Mutating a minibinder against a Pseudomonas DUF3077 protein

The target is a DUF3077 domain-containing protein from Pseudomonas.

Target sequence: MNENTELKTIGYTPFNYSADRALFRVNGGVPIQEALERASDLLHLAHRLAEDAAFEKSTDRYACAAHFLLEMSKAVIDDVVKVITPRPAAESKKQSEAQ

Starting binder sequence: NEELKKLIKRARKTMKEEVKQWKEEVGKYANPDQRKFVDAFVEVIDEEIDKNFDDLEKLLDDDKLDEKKFKSFLKNSPLKVIDSPPLLFEIDDN

The two are predicted to dock like this:
Amino acid sequence: MNENTELKTIGYTPFNYSADRALFRVNGGVPIQEALERASDLLHLAHRLAEDAAFEKSTDRYACAAHFLLEMSKAVIDDVVKVITPRPAAESKKQSEAQ
Amino acid sequence: NEELKKLIKRARKTMKEEVKQWKEEVGKYANPDQRKFVDAFVEVIDEEIDKNFDDLEKLLDDDKLDEKKFKSFLKNSPLKVIDSPPLLFEIDDN
């Protein structure tokens, strides 16, 4: 594979926080098309569970599961946004000046 | 046929064991607040596995299931969201 065809997740995007500690993070090196397809799958399931929660008694577990899935999909999207966001020229200049 | 029935039984058992193992591994790192959401997710996925395999067995009983449909079923399973290669999520053990 060559560099021109493969935008990949950066990784280290943490999620599922409690007391300032994340339980999970997004893994780096996953092709962004695959990562976005999985985010779409996660959102599809979360959407279905939210719908089930709207129509059924004992909805707490559906809402909690949907919340988890939404955190996962959001973390993936946030990581991919970092990949496609232009990098500041100041950071590149800092590295060359710090010889 | 009988080979496909055996494969379906094995796949169901394997997927439920994988969900159980995933829950146990995550549980080593999760605090009580995090565990609430993980446990709810695991319960839903476990139910979805059984529902999906029950539907698959109905297709087999109706003679509407072939190996192509079975392979497609495995690729679209509920566990795929967290466990398909390349792995997209890791425990953050910092």
């Amino acid at each position: 594979m060559n560099e021109n065809t493969e935008l990949k997740t950066i990784g280290y995007t943490p999620f599922n926080y409690s007391a300032d500690r994340a339980l999970f993070r997004v893994n780096g090196g996953v092709p962004i098309q695959e990562a976005l397809e999985r985010a779409s799958d996660l959102l599809h399931l979360a959407h279905r569970l939210a719908e089930d929660a709207a129509f059924e008694k004992s909805t707490d577990r559906y809402a909690c599961a949907a919340h988890f899935l939404l955190e996962m999909s959001k973390a993936v999207i946030d990581d991919v946004v970092k990949v496609i966001t232009p990098r500041p020229a100041a950071e590149s200049k800092k590295q060359s000046e710090a010889q | 046929n009988e080979e496909l029935k055996k494969l379906i039984k094995r796949a169901r058992k394997t997927m439920k064991e994988e969900v159980k193992q995933w829950k146990e591994e995550v549980g080593k790192y999760a605090n009580p607040d995090q565990r609430k959401f993980v446990d709810a997710f695991v319960e839903v996925i476990d139910e979805e596995i059984d529902k999906n395999f029950d539907d698959l067995e109905k297709l087999l009983d109706d003679d509407k299931l072939d190996e192509k449909k079975f392979k497609s079923f495995l690729k679209n399973s509920p566990l795929k969201v967290i466990d398909s290669p390349p792995l997209l999520f890791e425990i953050d053990d910092n």

All structures and binding effects here are predicted by computation, not measured in experiments.

1. With the starting binder as the template, what does p.Glu48Asn in helix 2 do? Result: Predicted binding is essentially unchanged. Glu48 forms a salt bridge with target Arg48, whereas the shorter, uncharged asparagine finds no lasting partner. The bridge therefore seems to contribute little. The template, meaning the best design so far, stays the same.

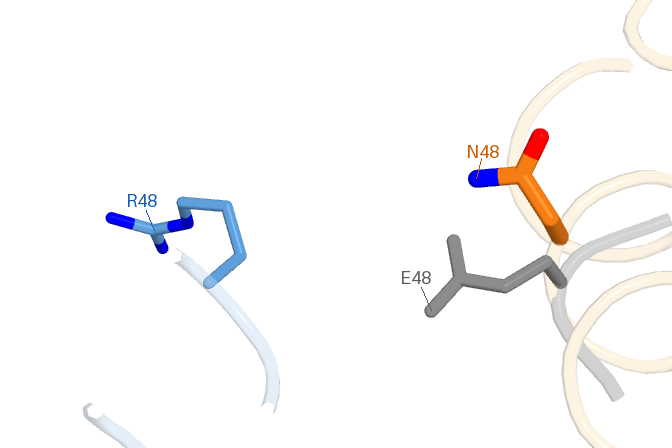
Binder p.Glu48Asn and target Arg48, with the old side chain gray, the new one orange and the target blue. Here and below, any dashes link polar atoms that lie close in one sampled model; only those that persist from model to model count as bonds in the text.

2. How does p.Val81Phe in helix 4 fare? Result: The mutation is predicted to be neutral and is not kept. Both valine and phenylalanine rest against target Leu42, which suggests that the site accepts a larger hydrophobic group without rewarding it.

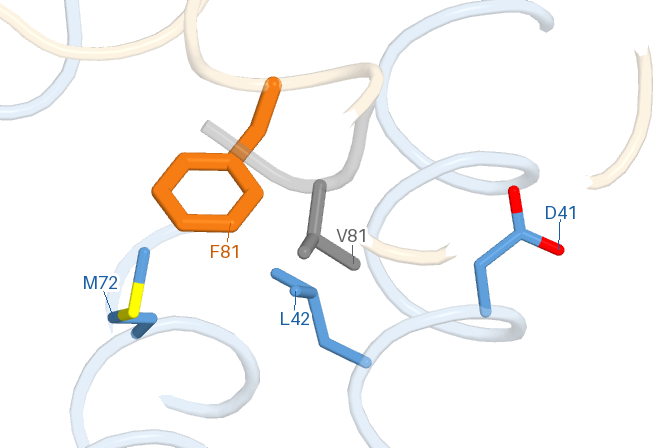
Binder p.Val81Phe with target Asp41, Leu42 and Met72.

3. What follows from p.Phe89Gln in the binder's strand? Result: It is predicted to diminish binding. Phe89 sits among target Phe15, Leu42, Met72 and Val76, and with glutamine the binder cannot be placed reliably. A polar amide probably suits this hydrophobic pocket poorly. Phe89 stays.

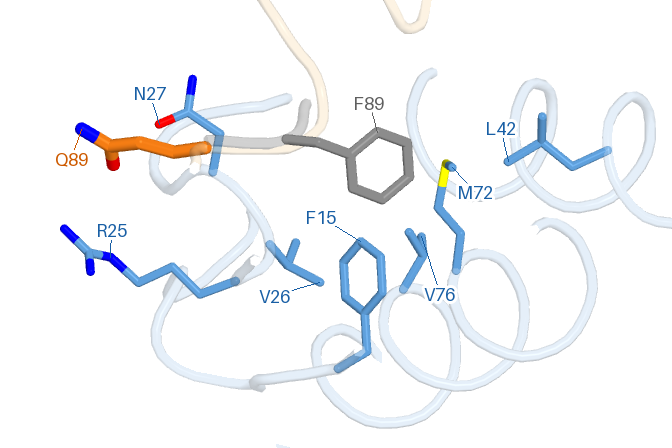
Binder p.Phe89Gln with target Phe15, Leu42, Met72 and Val76.

4. What happens when p.Glu90Lys reverses a charge in the same strand? Result: Predicted binding is improved, and this design becomes the template. Glu90's salt bridge to target Arg25 is lost, but lysine keeps the backbone hydrogen bond and packing with that residue and also reaches target Asn27. Binder Ser84 gains a hydrogen bond to target Arg38, and binder Phe41 meets target Met72, while binder Leu88 and Phe89 lose some packing. The new contacts may outweigh the lost ones.

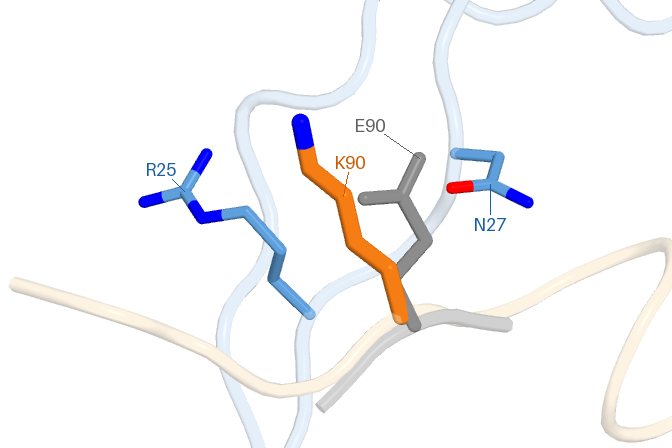
Binder p.Glu90Lys with target Arg25 and Asn27.

5. What is the effect of p.Val81Ala in helix 4? Result: This design is expected to be a weaker binder, so Val81 remains. Alanine still touches target Asp41 and Leu42, but its methyl group presumably fills the space less well than valine or phenylalanine. Among other shifts, nearby binder Ser84 loses its hydrogen bond to target Arg38.

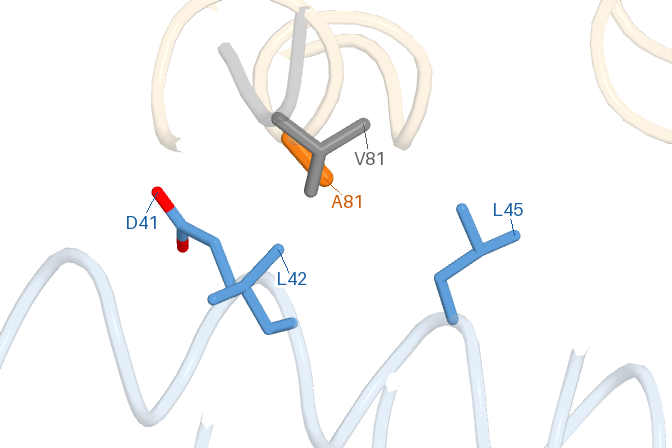
Binder p.Val81Ala with target Asp41, Leu42 and Leu45.

6. How does p.Glu48Lys in helix 2 compare with the template? Result: It is predicted to boost binding and is carried forward. The salt bridge to target Arg48 gives way to packing against target Leu45, and binder Ala40 gains contact with target Arg61. Since removing the negative charge with asparagine is neutral, the benefit may come from lysine's long hydrocarbon stem or its positive charge.

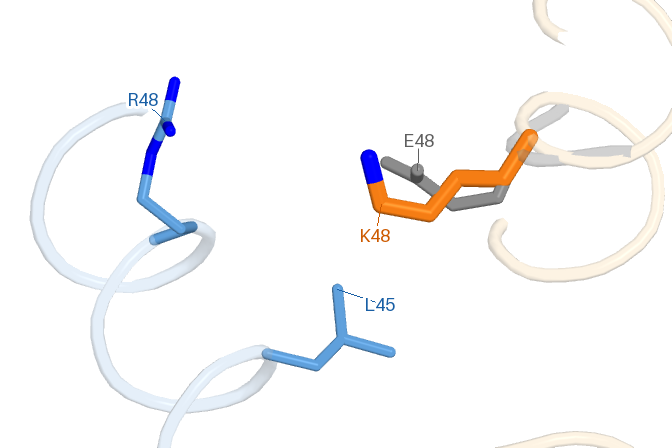
Binder p.Glu48Lys with target Leu45 and Arg48.

7. What does p.Leu87Lys do in helix 4? Result: Predicted binding is reduced, and the template keeps Leu87. The backbone hydrogen bond to target Asn27 survives, but leucine's packing against target Val30 and Arg38 disappears, as does the bond from binder Ser84 to Arg38. A flexible, positive side chain is probably a poor substitute for leucine beside an arginine.

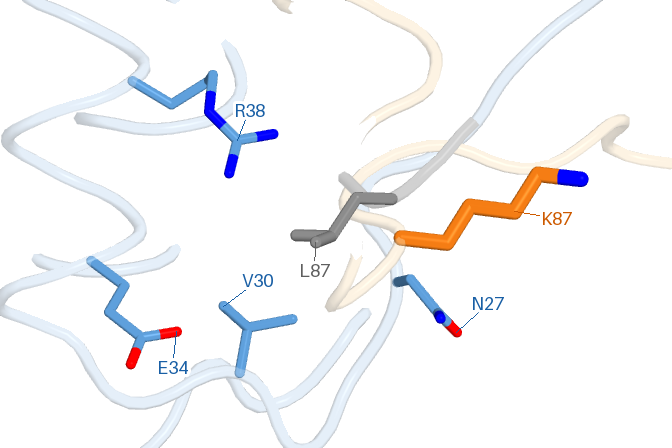
Binder p.Leu87Lys with target Asn27, Val30, Glu34 and Arg38.

8. One residue along, what comes of p.Leu88Val? Result: The mutation is predicted to be strongly deleterious and is dropped. Leu88 lies against target Ala35, Arg38 and Val76. Valine keeps the backbone hydrogen bond to target Asn27 but packs only against Arg38, which also loses its packing with binder Ser84 and Leu87. Although hydrophobic, valine appears too short to fill this site.

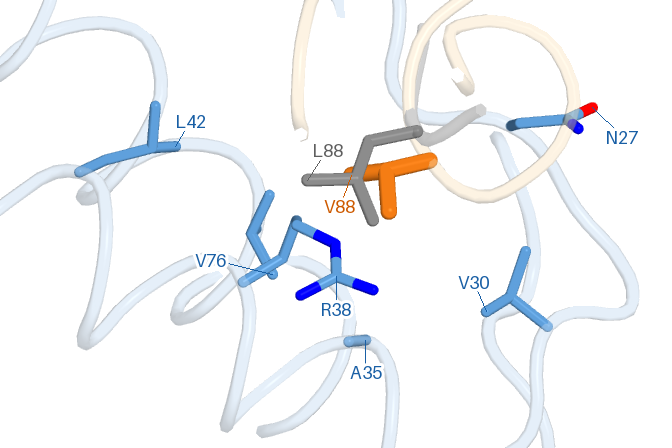
Binder p.Leu88Val with target Asn27, Ala35, Arg38 and Val76.

9. What do p.Phe37Ile and p.Phe41Asn do together in helix 2? Result: Predicted binding is much weaker, and neither is kept. In the template, Phe37 contacts target Cys64 and His67, while Phe41 covers target Phe68, Leu69 and Met72. The double mutant's position on the target is uncertain. Loss of aromatic packing is a plausible cause, but the effects of the two mutations cannot be separated.

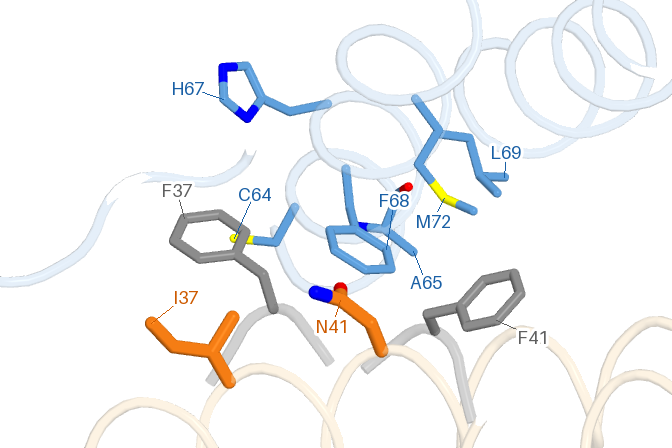
Binder p.Phe37Ile and p.Phe41Asn with target Cys64, His67, Phe68, Leu69 and Met72.

10. Back in the strand, how does p.Phe89Tyr fare? Result: It is predicted to diminish binding sharply, so Phe89 is retained. Tyrosine keeps contact with target Phe15 and Met72 and picks up Phe24, but loses Val26, Leu42, Val76 and the backbone hydrogen bond to Asn27. The added hydroxyl probably stops the ring from seating. As with glutamine, the pocket seems to disfavor a polar group.

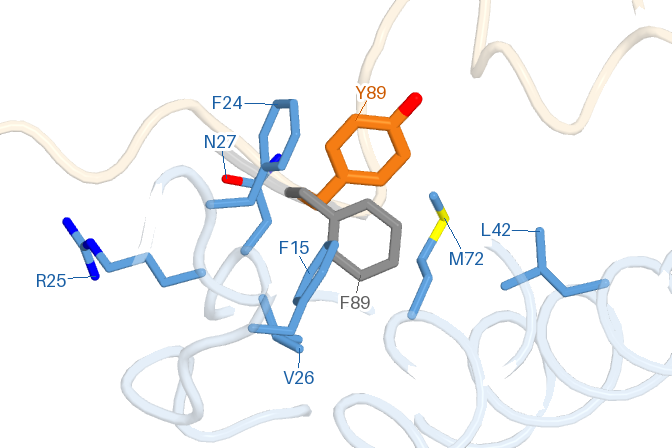
Binder p.Phe89Tyr with target Phe15, Phe24, Val26, Leu42 and Met72.

11. What happens with p.Val44His in helix 2? Result: This design is expected to be a far weaker binder and is set aside. Val44 nestles among target Leu49, Arg61, Tyr62 and Ala65. Histidine yields no dependable model of the complex, so its contacts are unknown, but its larger, more polar ring may not fit.

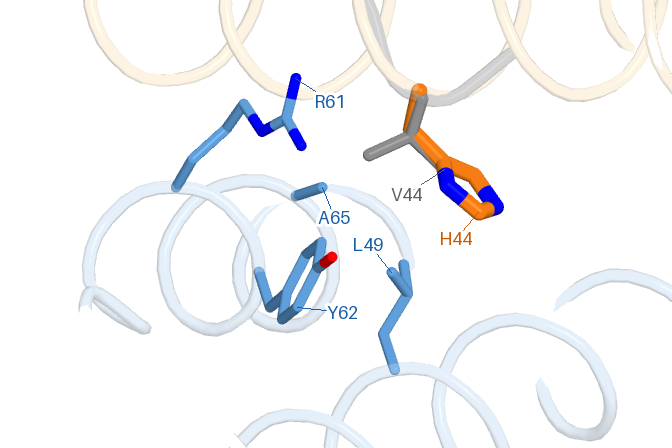
Binder p.Val44His with target Leu49, Arg61, Tyr62 and Ala65.

12. What is the effect of p.Lys80Arg in helix 4? Result: Predicted binding is about the same, and Lys80 stays. Lysine only grazes target Asp41, whereas arginine forms a salt bridge with it. However, arginine also approaches the positive target Arg38, and binder Lys90 loses contact with target Asn27. The gain and the costs may cancel.

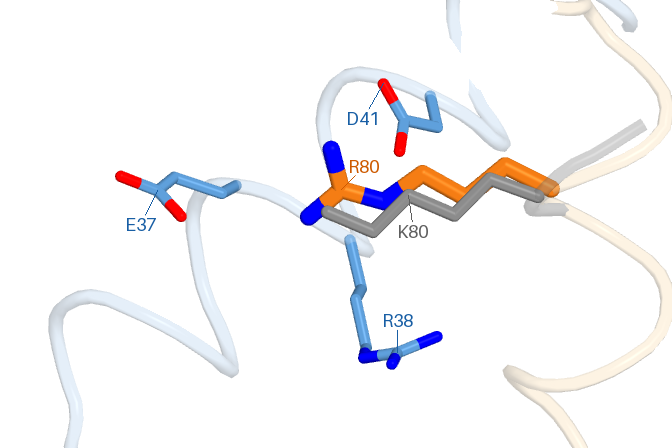
Binder p.Lys80Arg with target Glu37, Arg38 and Asp41.

13. What does the same exchange do in helix 2, as p.Lys36Arg? Result: It is predicted to be neutral and is not adopted. Lys36 leans on target Cys64, which arginine only brushes. The charge is conserved, and this contact appears to matter little.

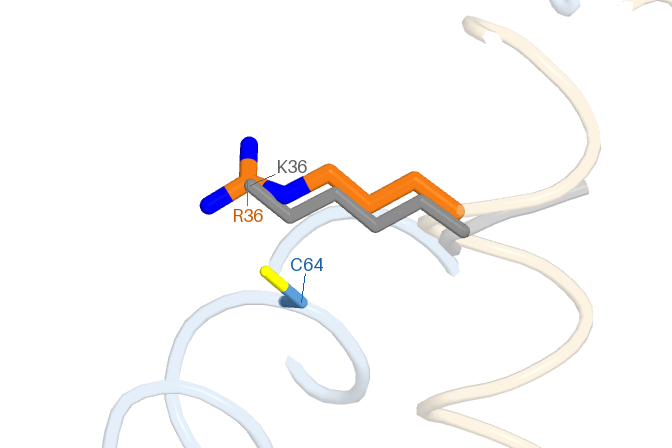
Binder p.Lys36Arg with target Cys64.

14. How does p.Leu87His in helix 4 compare with the template? Result: Predicted binding is weaker, so leucine remains. Like lysine, histidine preserves the backbone hydrogen bond to target Asn27 but gives up the packing against target Val30 and Arg38. Together, the two variants suggest that leucine's nonpolar side chain contributes in its own right.

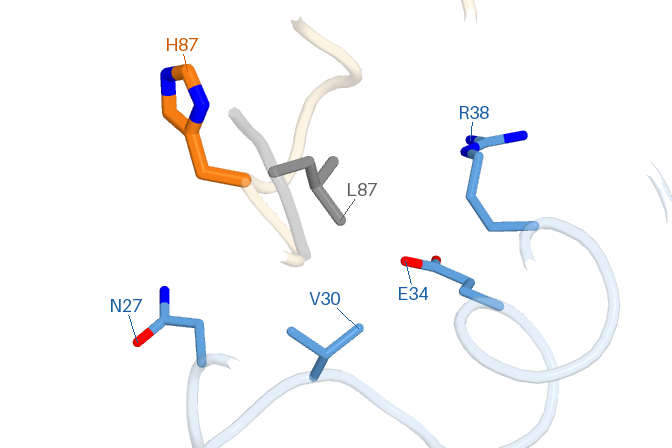
Binder p.Leu87His with target Asn27, Val30, Glu34 and Arg38.

15. What follows from p.Leu88Ser at the end of helix 4? Result: Predicted binding is greatly reduced, and the template stands. Serine touches target Asn27 but loses leucine's contacts with target Ala35, Arg38 and Val76. The backbone hydrogen bonds from binder positions 87 and 88 to Asn27 also vanish. Taken with the valine design, this suggests that Leu88 anchors the surrounding segment.

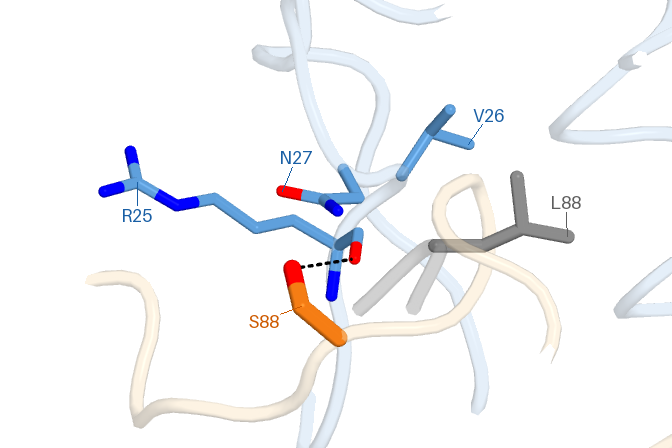
Binder p.Leu88Ser with target Arg25, Val26 and Asn27, the old binder superimposed on the new pose.

16. What do p.Asp55Lys in helix 2 and p.Pro85Leu in helix 4 do together? Result: The pair is predicted to be beneficial, and both enter the template. Neither aspartate nor lysine at position 55 holds a contact with the target, while both proline and leucine at 85 touch target Met72. Binder Val81 gains packing with target Leu45, and binder Pro86 gains a backbone hydrogen bond to target Asn27. Leucine may let helix 4 settle better, or the charge reversal may act at a distance. Neither mutation can be credited alone.

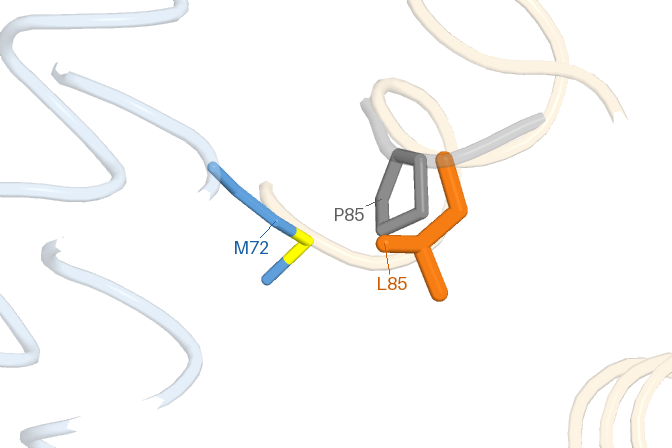
Binder p.Pro85Leu with target Met72.

17. What comes of p.Lys23Met in helix 1? Result: It is predicted to diminish binding and is not kept. Lys23 has no persistent target partner, and methionine merely skims target Phe68. Elsewhere, binder Ser84 loses its hydrogen bond to target Arg38, but the local contacts do not explain the outcome.

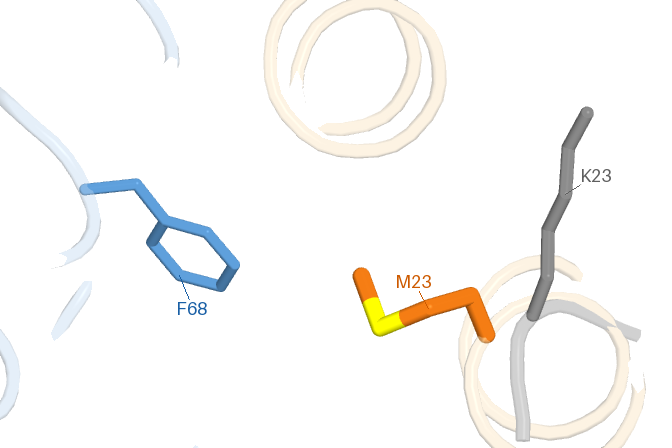
Binder p.Lys23Met with target Phe68.

The best design combines p.Glu48Lys, p.Asp55Lys, p.Pro85Leu and p.Glu90Lys, and is expected to be a much stronger binder than the starting one.

Final binder sequence: NEELKKLIKRARKTMKEEVKQWKEEVGKYANPDQRKFVDAFVEVIDEKIDKNFDKLEKLLDDDKLDEKKFKSFLKNSPLKVIDSLPLLFKIDDN

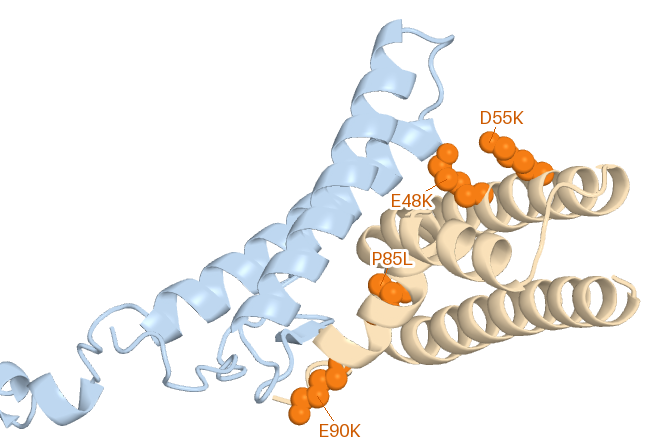
The final complex, with the target pale blue, the binder pale orange and the mutated side chains as orange spheres.

Against this target, the predictions favor closely fitting hydrophobic side chains in two regions of the binder. Around helix 4 and the strand, they favor phenylalanine at 89, leucine at 87 and 88, and at least valine's bulk at 81, alongside backbone hydrogen bonds to target Leu23, Arg25 and Asn27. On helix 2, they favor a compact valine at 44 and the phenylalanines at 37 and 41, tested only as a pair.

Lysine is preferred to glutamate at binder positions 48 and 90, even at the cost of salt bridges, and Lys55 with Leu85 is favored as a combination. Arginine offers no predicted advantage at 36 or 80. The predictions argue against shortening the hydrophobic anchors or giving them polar groups, even the hydroxyl of a tyrosine at 89.